A tryptophan set in a loop, with other aromatic side chains on the neighbouring strands, was the landmark of this site. The target was a fibronectin type-III domain-containing protein from an unclassified Bacteroidota, possibly a single domain of it, and the binder was a nanobody. Every structure and every change in binding described here came from computation, and none from experiment.

Target sequence: MEEPSYREEENTVKPADKEESNADAVEWGPTSTTVTTDSITDISRTSAKAGGYVINPDDDLIITAGVCFSTESNPVAYEDDSFVLQGISDSGEGFTLNLENLAPNTLYYAKAFVAVWTWSNFGLAYGNEVTFTTGQ

Starting nanobody: QVQLVESGGGLVQAGGSLRLSCAASGSIFDNYLMGWYRQAPGKQRELVATIDNDGRTNYADSVKGRFTISRDNAKNTVYLQMNSLKPEDTAVYYCRHNEPLPPRVLSYWGQGTQVTVSS

The two are predicted to dock like this:
């Protein structure tokens, strides 16, 4: 079973694969922004509907949000399979994503995530973990 | 492989204006967050302004109303228009490109351009 770790437009590249000698790695810092992970719905043999809800009380700049998922618990965005939302809306809105190309009859773990800029630092938050099993 | 090249610095009298440019080249994704920082001698580098891919901007309090950040995505270039310059704006100005993609953040810096504001 093939499992891409990142699914978006063709021009996406993992940071490590793009890194050259002139880049600095910077640690994530604190943020008041949170996200919850919606229950998974519309589950088929190879797809499911996922989503989340972002709460952004300090109006941090939302840079990316999405859902990461794996056949093992505690998925990690971009290291495990991820779908990301383009043009994320402001705080206080839900978002939905279609997870596609899933293995049939398979248990998955999923978490929503959000990355922000707070003016002081970059912040990353994960939502609660949920599970679902694809159809036969 | 990513290079950021600043230009437009120089010497200007207080009250004057300068426009800085930062051209990005190399293997670059769509920029998520571009910004300008500055560092005066003996001081820590400080954030001046940021602009995202959608054009949303943010500024340090010390420059609000005087400085304007903008971008031209077709040219991969970010600008800093600096008006009503003060001697305390004297610093080396650096362009920064940030890729805050989990699980890490990668940052790229330019070499800097000197801005000197005389009284």
């Amino acid at each position: 079973m093939e499992e891409p770790s990142y699914r978006e437009e063709e021009n996406t590249v993992k940071p490590a694969d793009k890194e050259e000698s002139n880049a600095d790695a910077v640690e994530w810092g604190p943020t008041s922004t949170t996200v919850t992970t919606d229950s998974i719905t519309d589950i088929s043999r190879t797809s499911a509907k996922a989503g989340g809800y972002v709460i952004n009380p300090d109006d941090d700049l939302i840079i990316t949000a999405g859902v990461c998922f794996s056949t093992e618990s505690n998925p990690v965005a971009y290291e495990d399979d991820s779908f990301v939302l383009q043009g994320i809306s402001d705080s206080g809105e839900g978002f939905t994503l279609n997870l596609e190309n899933l293995a049939p009859n398979t248990l998955y773990y999923a978490k929503a995530f959000v990355a922000v800029w707070t003016w002081s630092n970059f912040g990353l938050a994960y939502g609660n973990e949920v599970t679902f099993t694809t159809g036969q | 492989q990513v290079q950021l090249v600043e230009s437009g610095g120089g010497l200007v009298q207080a009250g004057g204006s300068l426009r800085l440019s930062c051209a990005a080249s190399g293997s670059i994704f769509d920029n998520y967050l571009m910004g300008w920082y500055r560092q005066a001698p003996g001081k820590q580098r400080e954030l001046v302004a940021t602009i995202d891919n959608d054009g949303r901007t943010n500024y340090a309090d010390s420059v609000k109303g005087r400085f304007t950040i903008s971008r031209d995505n077709a040219k991969n270039t970010v600008y800093l228009q600096m008006n009503s310059l003060k001697p305390e704006d004297t610093a080396v100005y650096y362009c920064r490109h940030n890729e805050p993609l989990p699980p890490r953040v990668l940052s790229y810096w330019g070499q800097g351009t000197q801005v000197t504001v005389s009284s």

Residues were numbered sequentially along each chain, without an antibody numbering scheme. The loop tryptophan was the target's W119, and it formed an aromatic patch with W117 and F122. The nanobody covered this patch with L33, L47, N58 and N98. Its CDR2 lay beside the target's D59 and L61, while CDR3 passed over W28 and Y78 and made backbone hydrogen bonds with D24 and V26. This design served as the first lead.

## Candidate 1: T50F

The CDR2 replacement T50F left predicted binding essentially unchanged. Threonine had only grazed the target's W117 and W119, whereas phenylalanine rested against W117. An aromatic ring is a natural partner for tryptophan, but the nanobody's L33 and L47 already covered W117, so further contact may have had little to offer. T50 was retained.

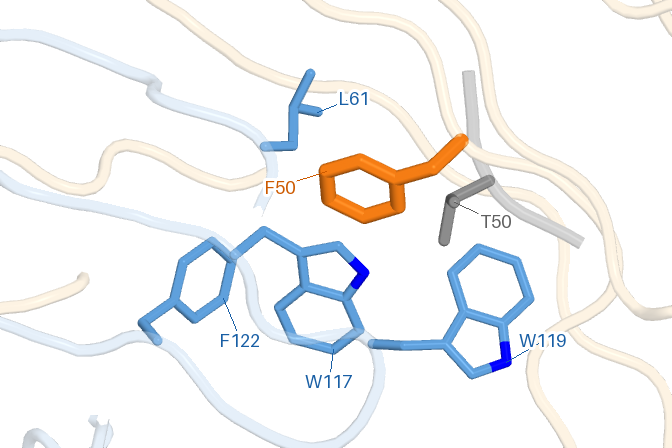
T50F beside the target's W117, W119 and F122, with the old side chain gray, the new one orange and target residues blue. Each close-up shows one of several predicted models, with close polar atoms joined by dashes; a bond that most other predictions lack is treated as absent in the text.

## Candidate 2: D52T

With D52T, also in CDR2, predicted affinity rose sharply. Both side chains lay against the target's L61, and the only added contact was a distant hydrogen bond from the nanobody's Q1 to the target's S21.

The explanation may have been chemical. Aspartate gives up favourable hydration when pressed against leucine, and its charge was a poor match for an acidic target. Threonine is similar in size, neutral, and offers a methyl group. This candidate became the current lead.

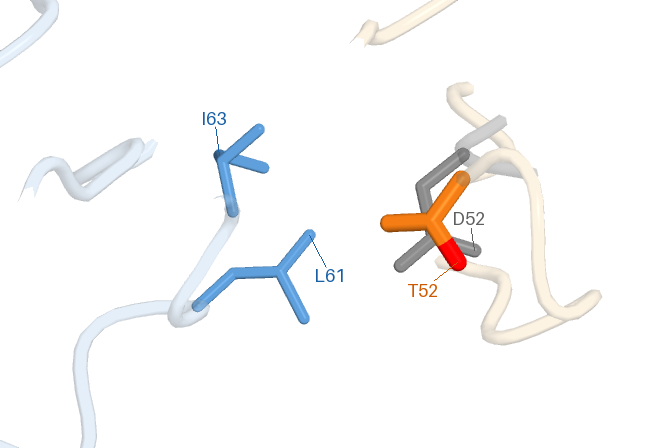
D52T near the target's L61 and I63.

## Candidate 3: D30T

The same exchange in CDR1, D30T, gave weaker predicted binding than the current lead. Aspartate had brushed the target's Q86, and threonine found no lasting partner. So faint a contact hardly explained the loss, but removing an acidic residue was evidently no general recipe for this target. D30 stayed.

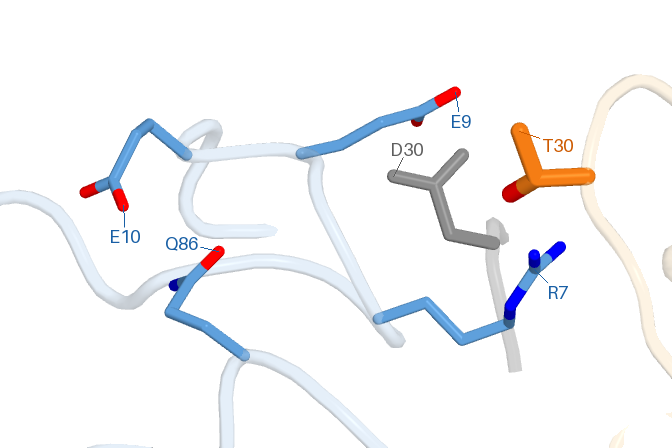
D30T with the target's R7, E9, E10 and Q86.

## Candidate 4: P103G and V105I

Two CDR3 replacements, P103G and V105I, together outperformed the current lead in silico. Proline had lain against the target's E79 and made a backbone hydrogen bond to W28, while glycine merely skimmed W28. Isoleucine kept valine's backbone pairing with the target's V26 and its packing against W28 and F122, though it no longer packed against V26.

Neighbouring contacts were redistributed. The nanobody's P100 exchanged F122 for Y78, P102 exchanged W28 for E79, L101 left Y78, and W109 gained a hydrogen bond to the target's D24. Glycine may have let the loop resettle, and isoleucine may have filled the aromatic surface better, but neither was tested alone. Both were carried forward.

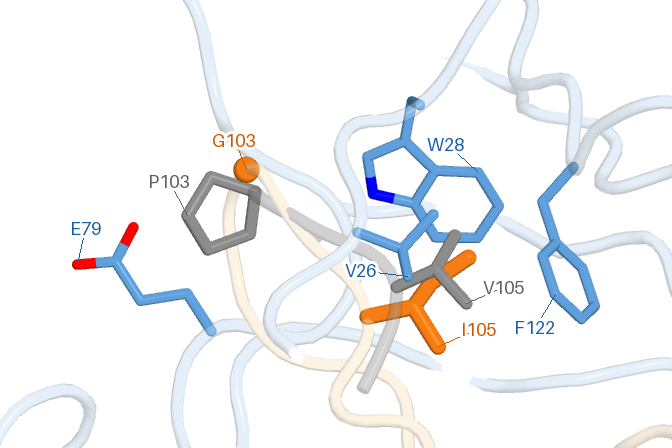
P103G and V105I among the target's V26, W28, E79 and F122.

## Candidate 5: R56V

Predicted affinity fell with R56V in CDR2. In the starting model, the arginine had formed a salt bridge with the target's D59, but in the current lead it was hydrogen-bonded to the backbone of I62. Valine, short and without a side-chain donor, made no sustained contact, and the nanobody shifted on the target. The lost hydrogen bond was a plausible cause, and the replacement was dropped.

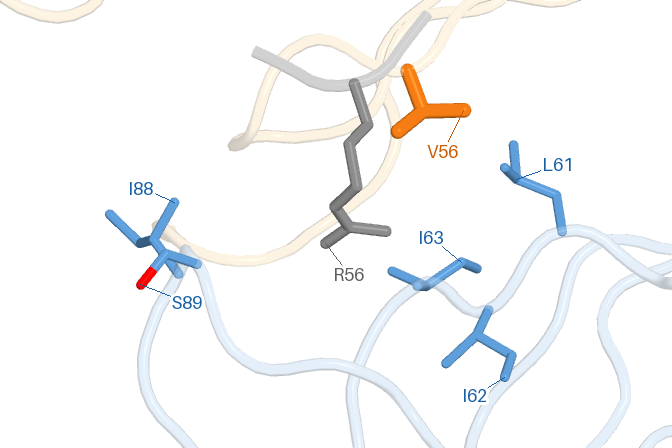
R56V near the target's L61, I62, I88 and S89.

## Candidate 6: P102I

The CDR3 replacement P102I underperformed in silico. Proline had nestled against the target's Y78 and E79, and isoleucine kept only E79. Elsewhere, the nanobody's A60 lost touch with the target's W119. Proline rings sit well against aromatic faces and also restrain the backbone, and a flexible hydrophobic side chain probably supplied neither benefit. P102 remained.

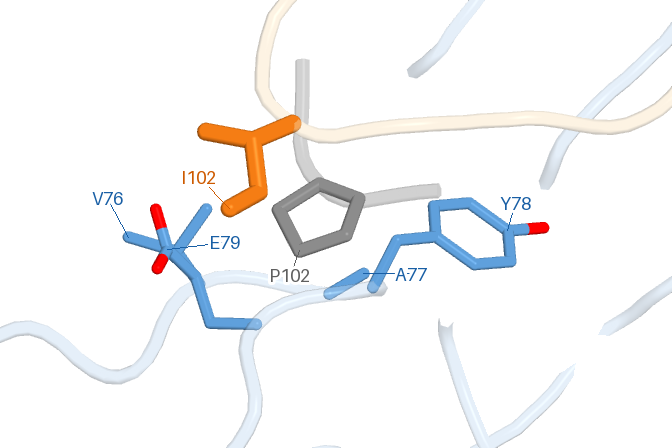
P102I beside the target's A77, Y78 and E79.

## Candidate 7: R56F

A candidate carrying R56F scored below the current lead in the predictions. Phenylalanine leaned on the target's S89 but could not reproduce the hydrogen bond to the I62 backbone. Bulk alone did not appear to stand in for arginine's polar, charged tip, and the lead was unchanged.

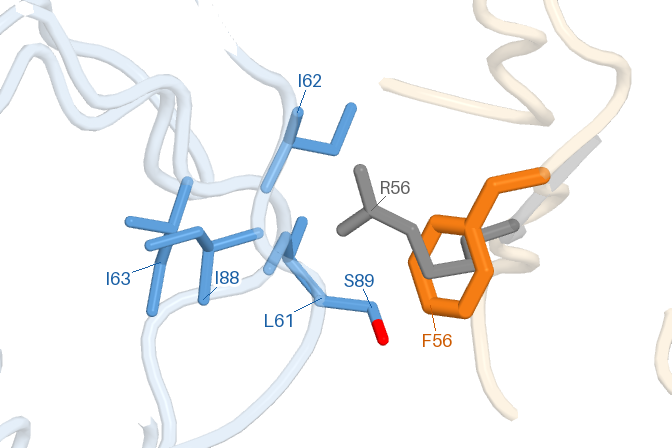
R56F with the target's I62, I63, I88 and S89.

## Candidate 8: R104E

Reversing a CDR3 charge with R104E lowered predicted affinity. Arginine had made only glancing contact with the target's A25, V26 and W28. Glutamate did likewise and also approached E27. The nanobody's D54 gained a hydrogen bond to the backbone of the target's G87, while A60 lost its contact with W119.

Repulsion from E27 and the generally acidic surface was a reasonable inference, since charge can act without close packing. R104 was kept.

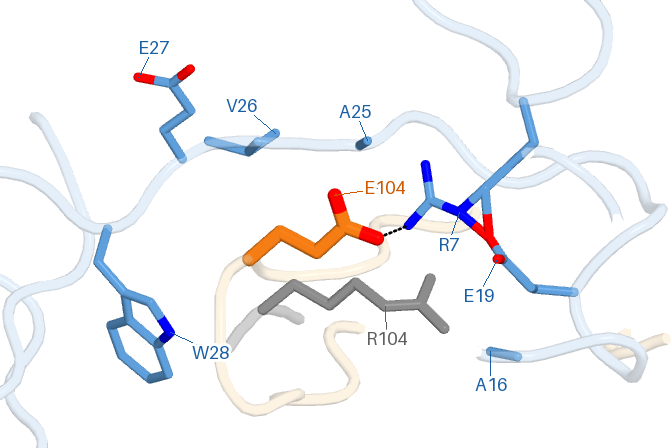
R104E near the target's A25, V26, E27 and W28.

## Candidate 9: R56Q

Predicted binding was weaker with R56Q. Glutamine settled against the target's S89 and did not form the bond to I62, and a new contact between the nanobody's Y37 and the target's W117 failed to compensate. Although glutamine can donate hydrogen bonds, it is shorter than arginine and neutral, which suggested that reach or charge mattered. It was not adopted.

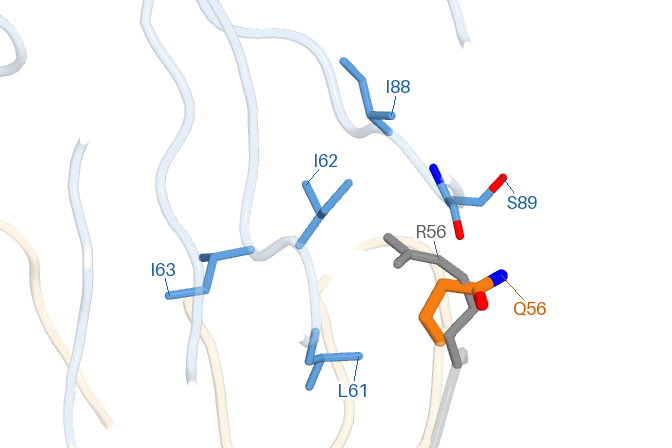
R56Q alongside the target's L61, I62 and S89.

## Candidate 10: Y32R and L106P

Combining Y32R in CDR1 with L106P in CDR3 made predicted binding far weaker. In the current lead, Y32 lay against the target's I63 and Y78 and hydrogen-bonded to Y78, while L106 rested on A25. The candidate could not be placed reliably on the target, so its contacts were unknown.

Arginine removed a well-fitted aromatic ring. Proline, which lacks a backbone NH, may have distorted the stretch where the nanobody's I105 and S107 paired with the target's strand. Either could have been responsible, and both were discarded.

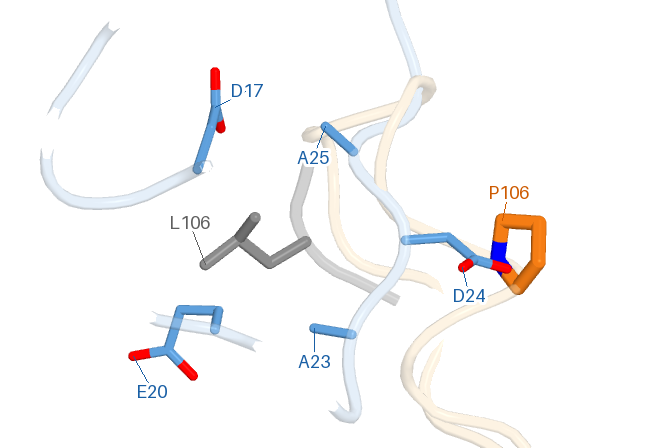
L106P, with the variant laid onto the earlier design's pose, near the target's A23, D24 and A25.

## Candidate 11: R56D

With R56D, predicted affinity was lower than that of the current lead. Aspartate lost the bond to the target's I62 and held no other contact, although the nanobody's R96 came to rest on F122. A carboxylate cannot donate to a backbone carbonyl, and it added negative charge opposite an acidic surface.

Valine, phenylalanine, glutamine and aspartate had all forfeited both the I62 bond and the positive charge, so the two effects could not be separated. Arginine stayed.

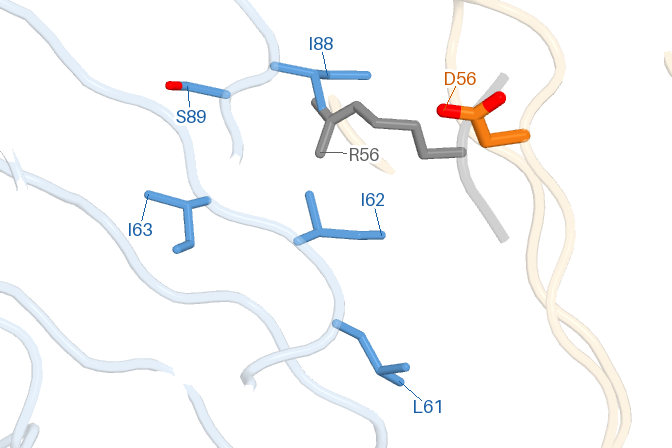
R56D with the target's I62, I88 and S89.

## Candidate 12: N58Y and R96Y

The pair N58Y in CDR2 and R96Y in CDR3 scored below the current lead in silico. Tyrosine at 58 kept asparagine's contact with the target's W119 and added L61. At 96, arginine had lightly touched V26, W117 and F122, while tyrosine engaged nothing consistently.

The nanobody also moved. Its R56 bonded to the backbone of the target's I88 and its W109 paired with N22, but L33 left W117 and A60 left W119. Looser coverage of the tryptophans or the lost charge may have outweighed the gains. Neither replacement could be blamed individually, and neither was kept.

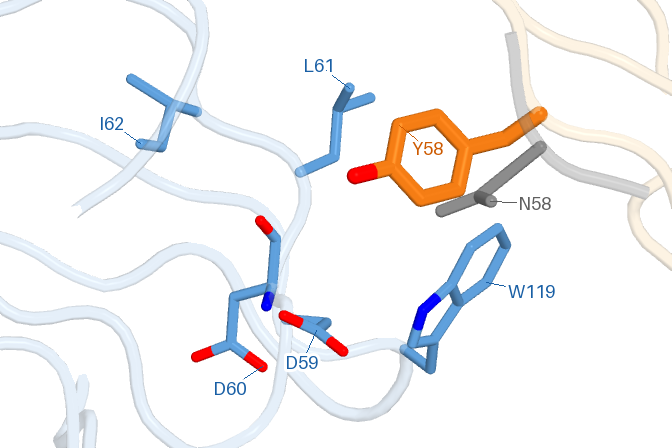
N58Y among the target's D59, L61 and W119.

## Candidate 13: N58K

Predicted binding was stronger with N58K. Asparagine had simply lain against the target's W119. Lysine preserved that contact, extended along L61, and reached D59 with both a salt bridge and a hydrogen bond to its backbone.

Both parts of lysine seemed to be used, with its hydrocarbon chain against nonpolar side chains and its ammonium group at an acidic residue. Tyrosine had also reached L61 and W119 without engaging D59, though its companion replacement clouded the comparison. This candidate became the current lead.

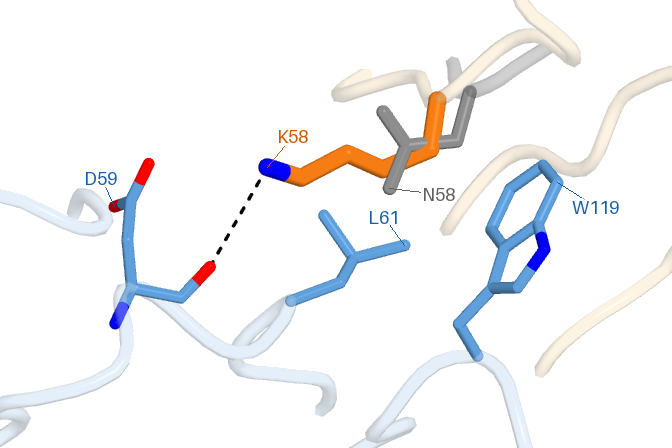
N58K with the target's D59, L61 and W119.

## Candidate 14: Y32E and T52W

Predicted affinity fell steeply when Y32E was combined with T52W. Glutamate abandoned tyrosine's contacts with the target's I63 and Y78. Tryptophan kept threonine's contact with L61 and added packing and a hydrogen bond at I63, but the nanobody's K58 lost its bond to the backbone of D59.

The large ring may have disturbed CDR2, or the loss of tyrosine may have dominated. Both candidates lacking Y32 fared much worse in the predictions, which hinted at its importance, although each carried a second replacement. The pair was rejected.

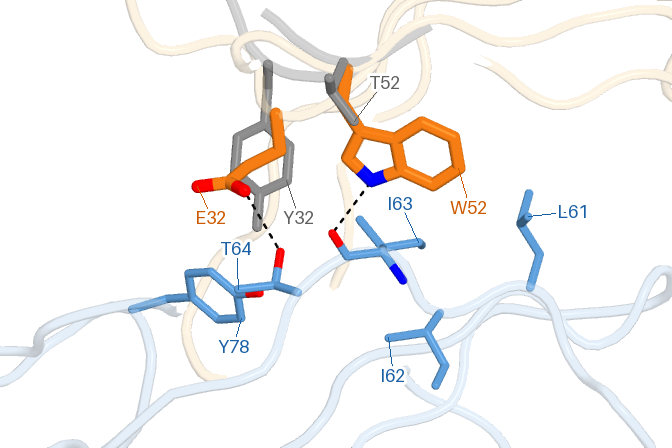
T52W and Y32E, with the old binder laid onto the new pose, near the target's L61, I63 and Y78.

## Candidate 15: D30S

D30S scored level with the current lead in silico. By then aspartate had no stable partner, and serine just reached the target's T12 in a shifted pose. Position 30 appeared peripheral, and the contacts did not reveal why serine was tolerated when threonine, in an earlier lead, had not been. D30 was retained.

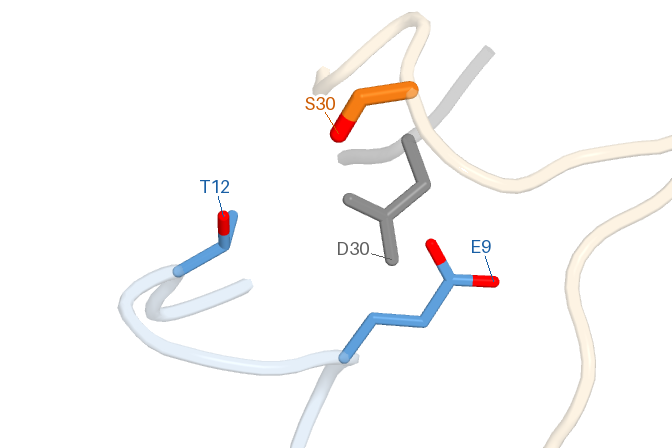
D30S near the target's E9 and T12.

## Candidate 16: S107T

Predicted affinity held steady with S107T in CDR3. Both residues paired with the target's D24 through backbone hydrogen bonding. Because this interaction belonged to the main chain, an extra methyl group probably had little to contribute or disturb. The lead kept serine.

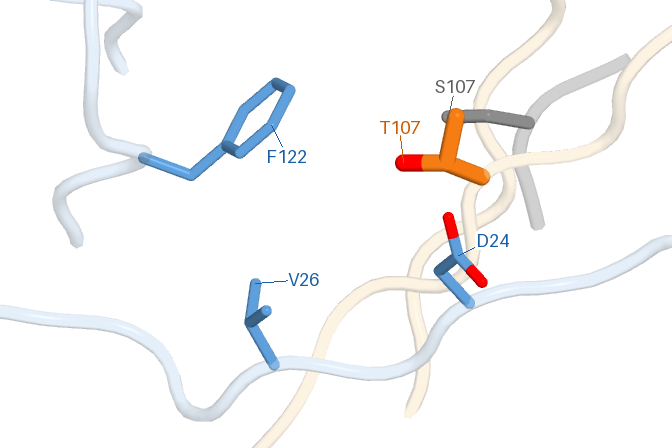
S107T beside the target's D24, V26 and F122.

## Candidate 17: Y59V

The CDR2 replacement Y59V made no appreciable difference to predicted binding. Tyrosine and valine each made only marginal contact with the target's W119, although the pose changed. The ring seemed to contribute little to recognition, and the replacement was not carried forward.

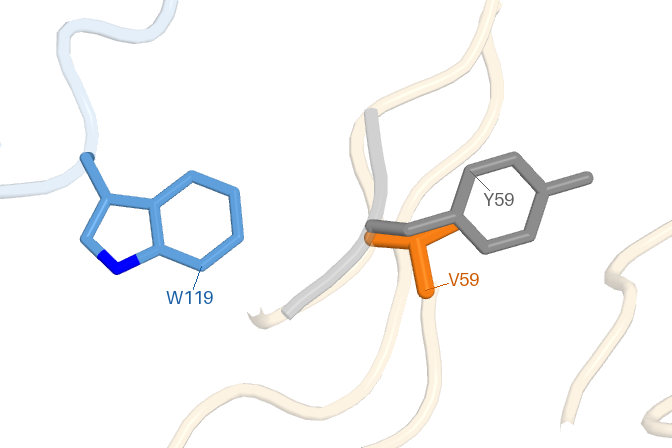
Y59V next to the target's W119.

## The resulting design

The best design overall was candidate 13, carrying D52T, N58K, P103G and V105I. Its predicted binding was far stronger than that of the starting nanobody, and its interface was modelled with moderate confidence.

Final nanobody: QVQLVESGGGLVQAGGSLRLSCAASGSIFDNYLMGWYRQAPGKQRELVATITNDGRTKYADSVKGRFTISRDNAKNTVYLQMNSLKPEDTAVYYCRHNEPLPGRILSYWGQGTQVTVSS

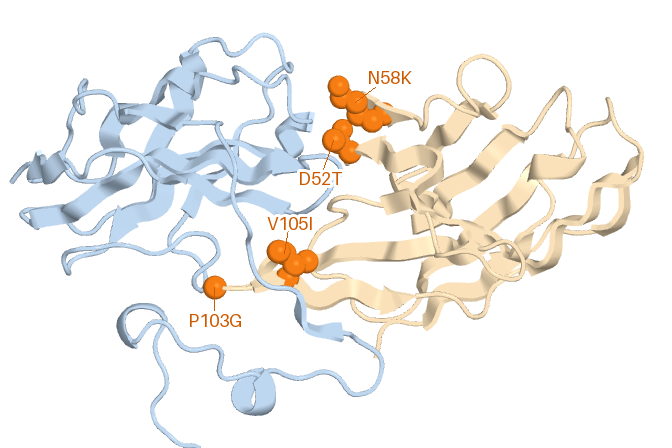
The final complex, with the target pale blue, the binder pale orange and side chains differing from the start as orange spheres.

## What the target asked of a binder

The predictions favoured nonpolar cover for the target's W117, W119 and F122, supplied mainly by the nanobody's L33, L47 and A60. In CDR2, they favoured small, neutral T52 against the target's L61, arginine at 56 reaching the I62 backbone, and lysine at 58 running past W119 to D59. The best models also retained the nanobody's Y32 against I63 and Y78.

In CDR3, the preferred arrangement placed P100 and P102 around the target's Y78, combined G103 with a branched hydrophobic I105 against W28 and F122, and preserved the backbone pairing of positions 105 and 107 with V26 and D24.

The predictions argued against acidic residues at binder positions 52, 56 and 104, and against giving up R56 or P102. Replacing Y32, or introducing tryptophan at 52 or proline at 106, looked risky, though only in paired replacements. The changes tried at 50, 59 and 107 offered no predicted gain. Added contact was most useful in the models when it matched the local chemistry and left existing interactions intact.